# Mutating a minibinder against an antibiotic biosynthesis monooxygenase

The target is an antibiotic biosynthesis monooxygenase from Actinomycetota.

Target sequence: MLIVAGHLVLDPEDRDAHIVASTAAVRLARQAPGCLDFAVSADPVDLTRVNVFERWARAEDLDAFRATSGDPDDEPVDFSRIRHFEIEQYSIQDRSQRR

Starting binder: SITIEEIEELLEYLLKYVKDESVKKQFRMRVLNSASKKEALSILKLLEEVIKKFNEGASDKELMDIVLKEASKFSAALGMSIAQVFSEFIKSNR

In silico complex, binder last:
């Protein structure tokens, strides 16, 4: 199991528009084979911060999703508003396999 | 016009500058699954520019600014994936 988690930082006036613009990508990701969770959420305390959480059954499922071209009718997201981001991948072993 | 074979040759040439095998696999899968030769070429031109700037000593911020601007020209899902894969390239190649 793979977790992808962290945050983006934008100017406070750009943060909520980024979340709305991400809707198409979130819907597509949640329909992808092996996607268990996919969230792009406003931080309740910091107005500049967007929290990202993804959970994938296998790393191969994430690789396949990243290879998709998406829907050409979806509006592009202006990623240039992101000031920086810190998102990492974590490989997680199932509890039943800890023996 | 450029052929599929020429795109594949450019890909393999550029991948010589990529250290991480998982990142190489991501770029190969991206090119293989591109909707068009134009899309594949656009992504390879971005990789070529980022490799050049990386080798010239550009900071991670400078490199990611280039990537994020270019990612904005694609669909939302592809743009998000481009940003993530290039971030992994930059981190793994340091």
């Amino acid at each position: 199991m793979l977790i992808v988690a962290g945050h983006l930082v934008l100017d406070p006036e750009d943060r909520d528009a980024h979340i709305v613009a991400s809707t198409a990508a979130v819907r597509l990701a949640r329909q992808a084979p092996g996607c268990l969770d996919f969230a792009v959420s406003a931080d309740p305390v910091d107005l500049t911060r967007v929290n990202v959480f993804e959970r994938w059954a296998r790393a191969e499922d994430l690789d396949a999703f990243r290879a998709t071209s998406g829907d050409p009718d979806d509006e592009p997201v202006d990623f240039s508003r992101i000031r920086h981001f810190e998102i990492e991948q974590y490989s997680i072993q199932d509890r039943s396999q800890r023996r | 016009s450029i052929t599929i074979e020429e795109i594949e040759e450019l890909l393999e040439y550029l991948l010589k500058y990529v250290k991480d095998e998982s990142v190489k696999k991501q770029f190969r899968m991206r090119v293989l699954n591109s909707a068009s030769k134009k899309e594949a070429l656009s992504i390879l031109k971005l990789l070529e520019e980022v490799i050049k700037k990386f080798n010239e000593g550009a900071s991670d911020k400078e490199l990611m600014d280039i990537v994020l601007k270019e990612a904005s020209k694609f669909s939302a899902a592809l743009g998000m994936s481009i940003a993530q894969v290039f971030s992994e390239f930059i981190k793994s190649n340091r």

Every structure here is a computed model, and every binding outcome is a prediction rather than a measurement.

## Round 1: Q26H and S72A

Q: Before we order Q26H with S72A, are they predicted to hurt binding?

A: Yes, badly, so the starting binder remains the reference, our best design so far. Its Q26, in helix 2, hydrogen-bonds to target D63, and S72, in helix 4, to the backbone of target F79. Alanine lacks serine's hydroxyl, but the variant has no reliable pose to show which mutation matters.

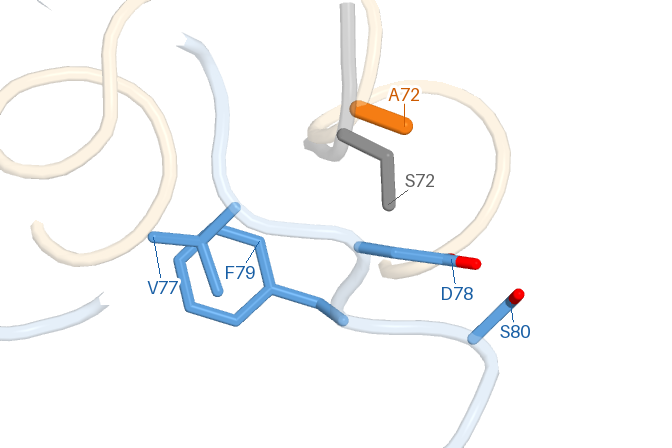
S72A overlaid on the earlier pose near target V77, D78, F79 and S80, with the old side chain gray, the new orange and target residues blue. Throughout, dashed lines are the polar contacts of just the one model drawn; a bond that most other predictions lack is treated as absent in the text.

## Round 2: M29I and A71K

Q: What is the predicted binding consequence of M29I with A71K?

A: Greatly reduced binding, with no dependable pose. In the reference, M29 rests against target D63 and A67, and A71 against target F79. A branched isoleucine or a long, charged lysine may fit poorly there.

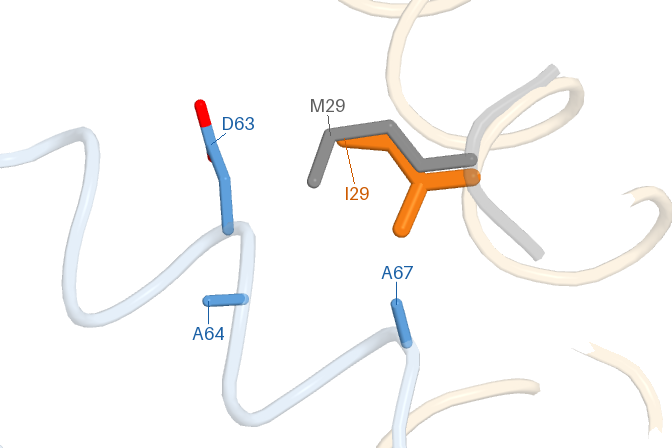
M29I overlaid on the earlier pose beside target D63, A64 and A67.

## Round 3: A35S and A83V

Q: How would A35S with A83V change modelled engagement with the target?

A: They strengthen it, and both enter the reference. Loop residue 35, formerly just grazing target S69, now makes a backbone hydrogen bond to it. In helix 5, A83 only brushes target F85, whereas valine meets both F79 and F85, plausibly filling nonpolar space. Either mutation could be responsible.

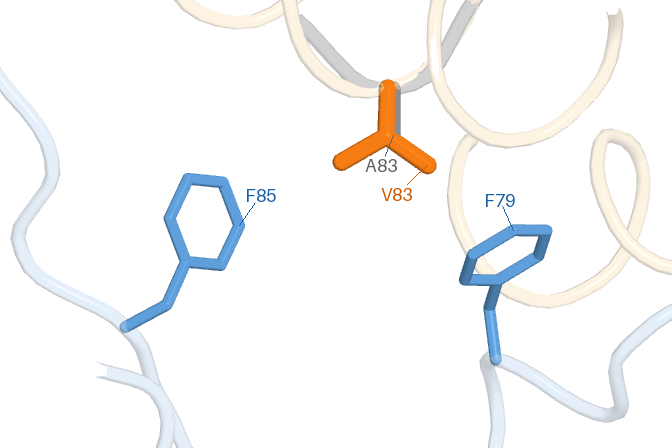
A83V beside target F79 and F85.

## Round 4: K25Q and S72N

Q: Should we expect K25Q with S72N to hurt binding?

A: Yes, severely, and no trustworthy pose emerges. Glutamine cannot keep the salt bridge from binder K25 to target D63. Asparagine may also be too long to reproduce S72's hydrogen bonds to the target backbone at V77 and F79.

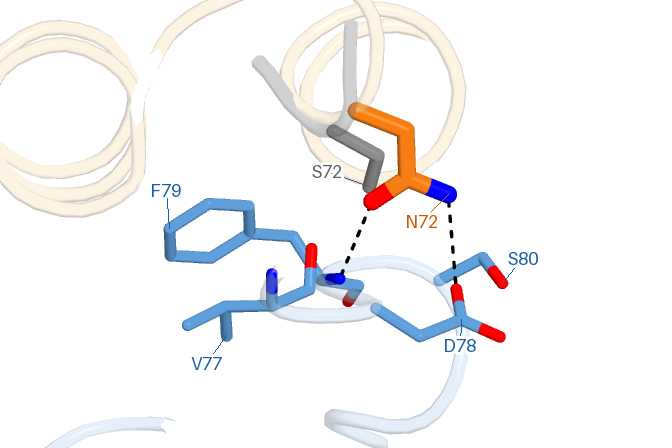
S72N near target V77, D78, F79 and S80.

## Round 5: F74L and L78F

Q: What do the models say F74L with L78F does to binding?

A: They reduce it sharply. Loop residue 74 stays marginal to the interface. In helix 5, the new phenylalanine reaches target T68 as well as S69, while binder R30 loses its hydrogen bonds to target A67, T68 and S69. The ring may disturb this loop.

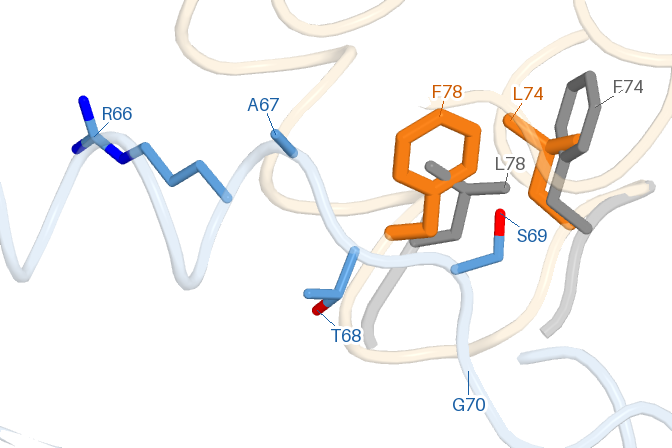
L78F and F74L, with target residues R66 through G70.

## Round 6: M80A and K91I

Q: How would M80A with K91I alter predicted engagement?

A: They weaken it greatly, leaving the pose uncertain. Both sit in helix 5. M80 contacts target A25, F38 and F79, a patch alanine probably cannot fill. Isoleucine also forfeits K91's salt bridge to target E88.

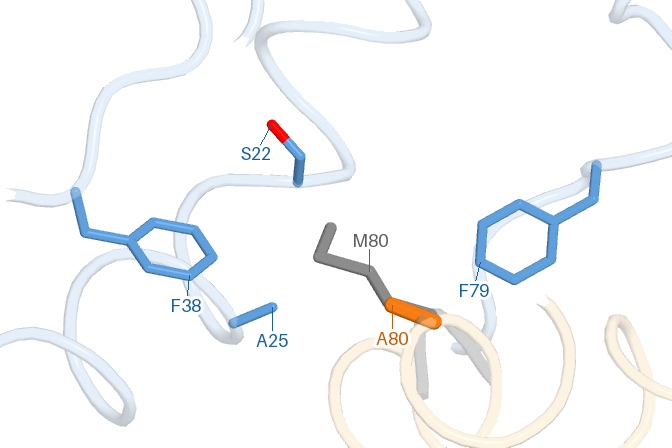
M80A overlaid on the earlier pose near target S22, A25, F38 and F79.

## Round 7: N33D and L78M

Q: Before we order N33D with L78M, do the models warn of harm?

A: Yes, predicted binding suffers. Methionine keeps leucine's contact with target S69, but residue 33, in helix 2, nearly loses target A67. Binder R30 leaves A67 too and approaches target R66, where like charges may repel.

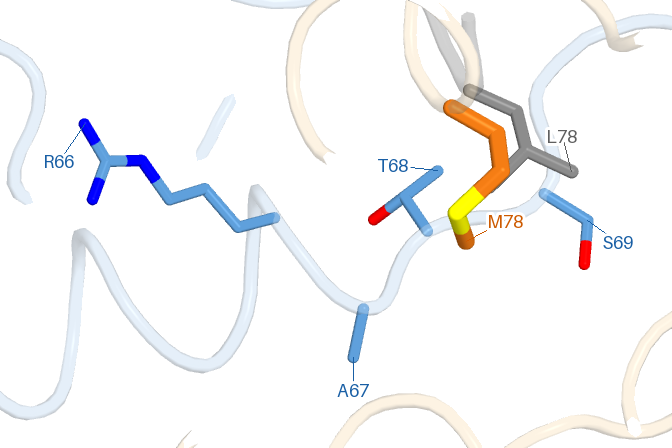
L78M beside target R66, A67, T68 and S69.

## Round 8: R30M and A77V

Q: What is the computed binding consequence of R30M with A77V?

A: Enhanced binding, and both are carried forward. Methionine gives up R30's hydrogen bonds and only skims target R66 and A67. In helix 5, valine extends alanine's contact with target A25 to L28, F65 and T68. Filling this largely nonpolar pocket may outweigh the lost bonds, though neither mutation is tested alone.

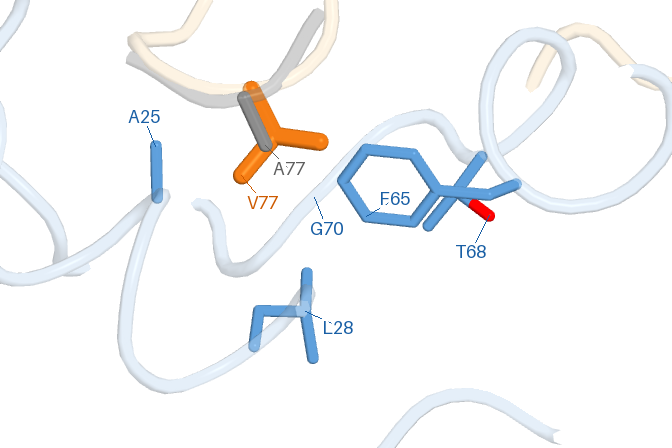
A77V among target A25, L28, F65, T68 and G70.

## Round 9: S72T and Q84S

Q: How would S72T with Q84S affect modelled engagement?

A: It is essentially unchanged, so the reference stands. Threonine keeps a hydroxyl and the bond to target F79's backbone, and adds contact with target D78. Shortening residue 84, in helix 5, loses target I87 at no evident net cost.

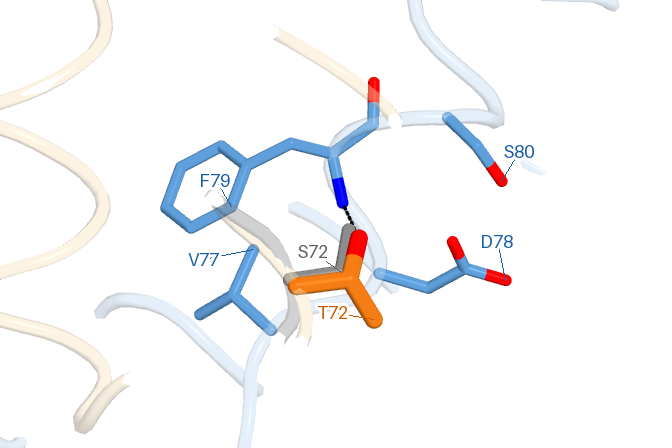
S72T beside target V77, D78, F79 and S80.

## Round 10: V77N and M80F

Q: Are V77N and M80F predicted to hurt binding?

A: Yes, it weakens. Asparagine hydrogen-bonds to target T68's backbone but loses A25 and puts a polar amide against L28 and F65, probably a poor trade. Phenylalanine at binder position 80 gains target H18, S22 and V77 but leaves F38. Binder S35 and L78 both lose hold of target S69.

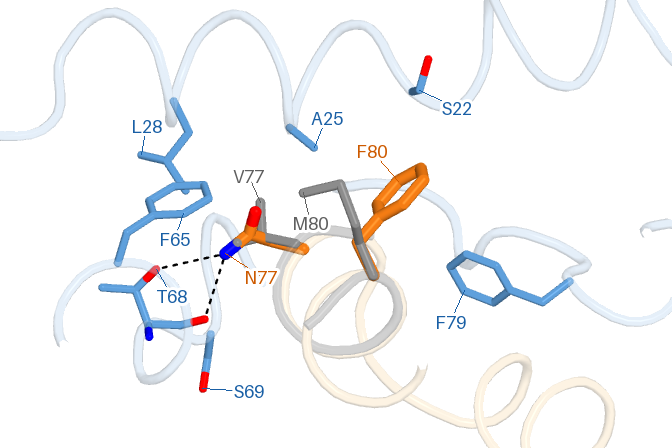
V77N and M80F among target S22, A25, L28, F65, T68, S69 and F79.

## Round 11: A76L and V77Y

Q: What binding consequence is expected from A76L with V77Y?

A: Much weaker binding. Leucine firms up alanine's light contacts with target A25 and V77, while tyrosine keeps target L28, F65 and T68 but loses A25. Binder S75 and L78 release target S69, and M80 releases F38. The added bulk may wedge helix 5 out of place.

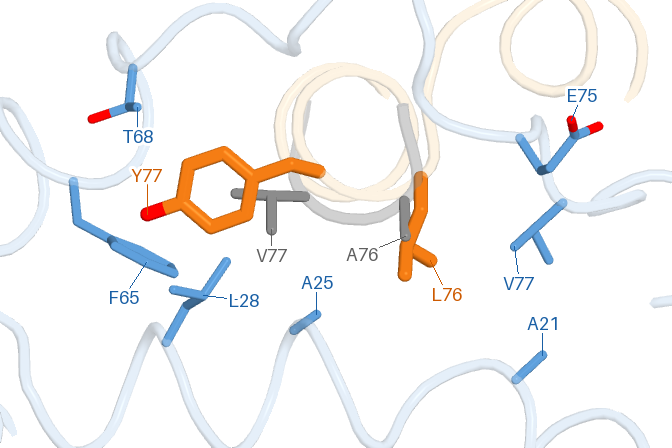
V77Y and A76L near target A21, A25, L28, F65, T68, E75 and V77.

## Round 12: L78V and E88K

Q: How would L78V with E88K change computed engagement?

A: They weaken it. Valine still touches target S69, and binder residue 88, in helix 5, remains peripheral. Elsewhere, binder K25 loses its salt bridge, and S35 and E39 their bonds to target S69. The mutated residues' own contacts do not explain this.

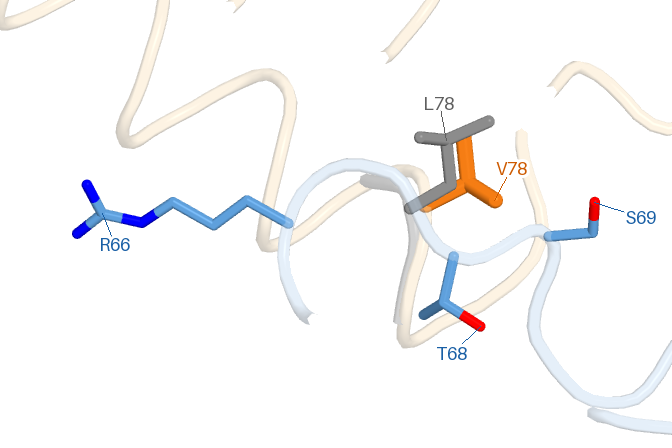
L78V beside target R66, T68 and S69.

## Round 13: L68F and Q84I

Q: Before we order L68F with Q84I, should we expect binding to suffer?

A: No, the prediction is essentially neutral, and neither is kept. In helix 4, phenylalanine adds target F85 to leucine's contacts with F79 and I82. Isoleucine also reaches F85. Possibly offsetting this, binder K91 loses its bond to target I87's backbone, and binder E88 nears the like-charged target E88.

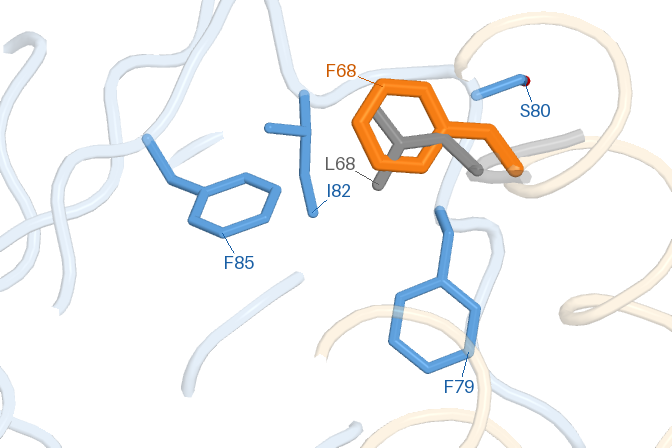
L68F beside target F79, S80, I82 and F85.

## Round 14: M29V and A71R

Q: What is the modelled binding consequence of M29V with A71R?

A: A steep decline, without a credible pose. In the reference, M29 lies against target D63 and A64, and A71 against target F79. As in round 2, a branched residue at 29 accompanies a long cation at 71, so their effects cannot be separated.

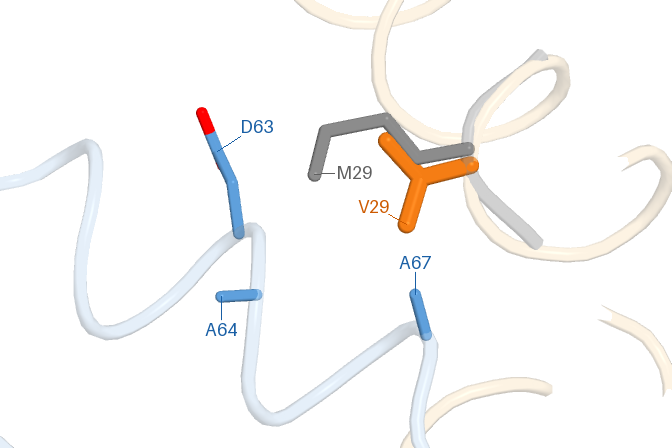
M29V overlaid on the earlier pose near target D63, A64 and A67.

## Round 15: Q26N and L68F

Q: How would Q26N with L68F change predicted engagement?

A: They strengthen it, and both join the reference. Where Q26 bonds only to target R66, the shorter asparagine bonds to D63 as well. Phenylalanine again adds target F85. Since L68F with Q84I is neutral, Q26N may supply the gain, or Q84I may have masked a benefit of L68F.

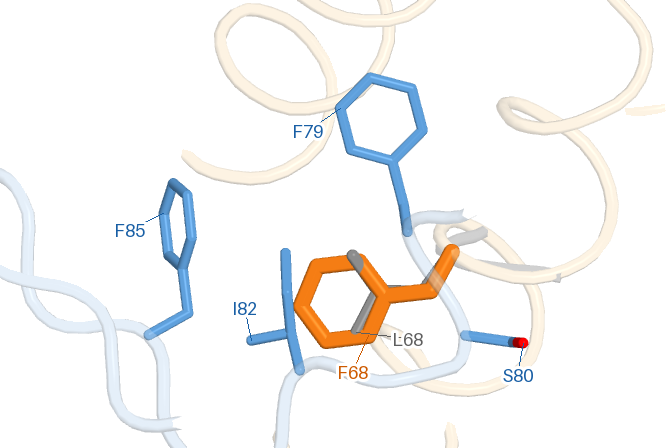
L68F against target F79, S80, I82 and F85.

## Round 16: M30L and E88Y

Q: Do we expect M30L with E88Y to hurt binding?

A: Yes, heavily. Leucine, like methionine, only skims target R66 and A67. Tyrosine keeps contact with target Q89 and removes the like-charge pairing with target E88, which would seem helpful. However, binder N26 loses its bond to target R66, and S35 its bond to S69, hinting at a wider shift.

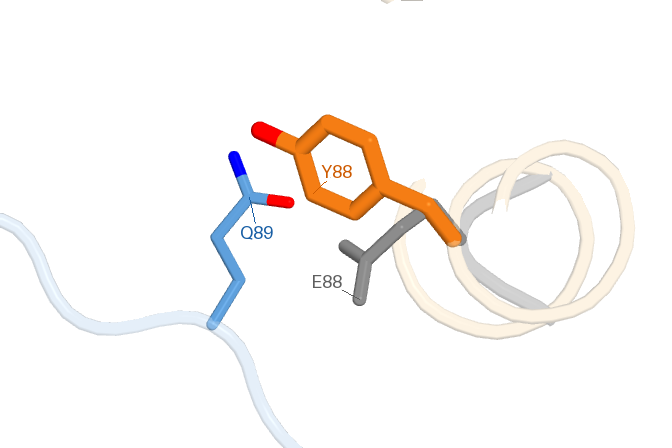
E88Y beside target Q89.

## The best design

The round 15 design carries Q26N, R30M, A35S, L68F, A77V and A83V. It is predicted to bind far better than the start, with a confidently modelled interface.

Final binder: SITIEEIEELLEYLLKYVKDESVKKNFRMMVLNSSSKKEALSILKLLEEVIKKFNEGASDKELMDIVFKEASKFSAVLGMSIVQVFSEFIKSNR

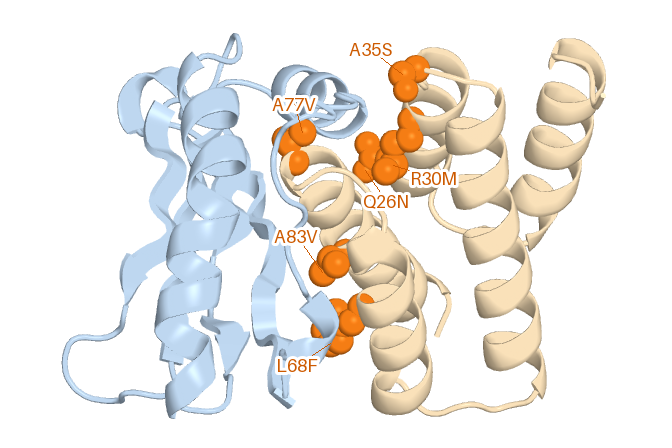
The final complex, target pale blue and binder pale orange, with side chains that differ from the start as orange spheres.

## What this target wants

Mutations come in pairs, so these preferences are inferences. The predictions favor a fitted nonpolar core: binder V77 against target A25, L28 and F65, M80 against A25 and F38, and F68 and V83 against F79 and F85.

Around that core, they favor binder K25 and N26 at target D63 and R66, K91 opposite target E88, and a small hydroxyl side chain at 72 for target F79's backbone. Target S69 is held by binder S35, E39, S75 and L78.

The models disfavor variants with a polar or bulky residue at binder position 77, alanine or phenylalanine at 80, replacements for L78, or a branched residue at 29 together with a long cation at 71.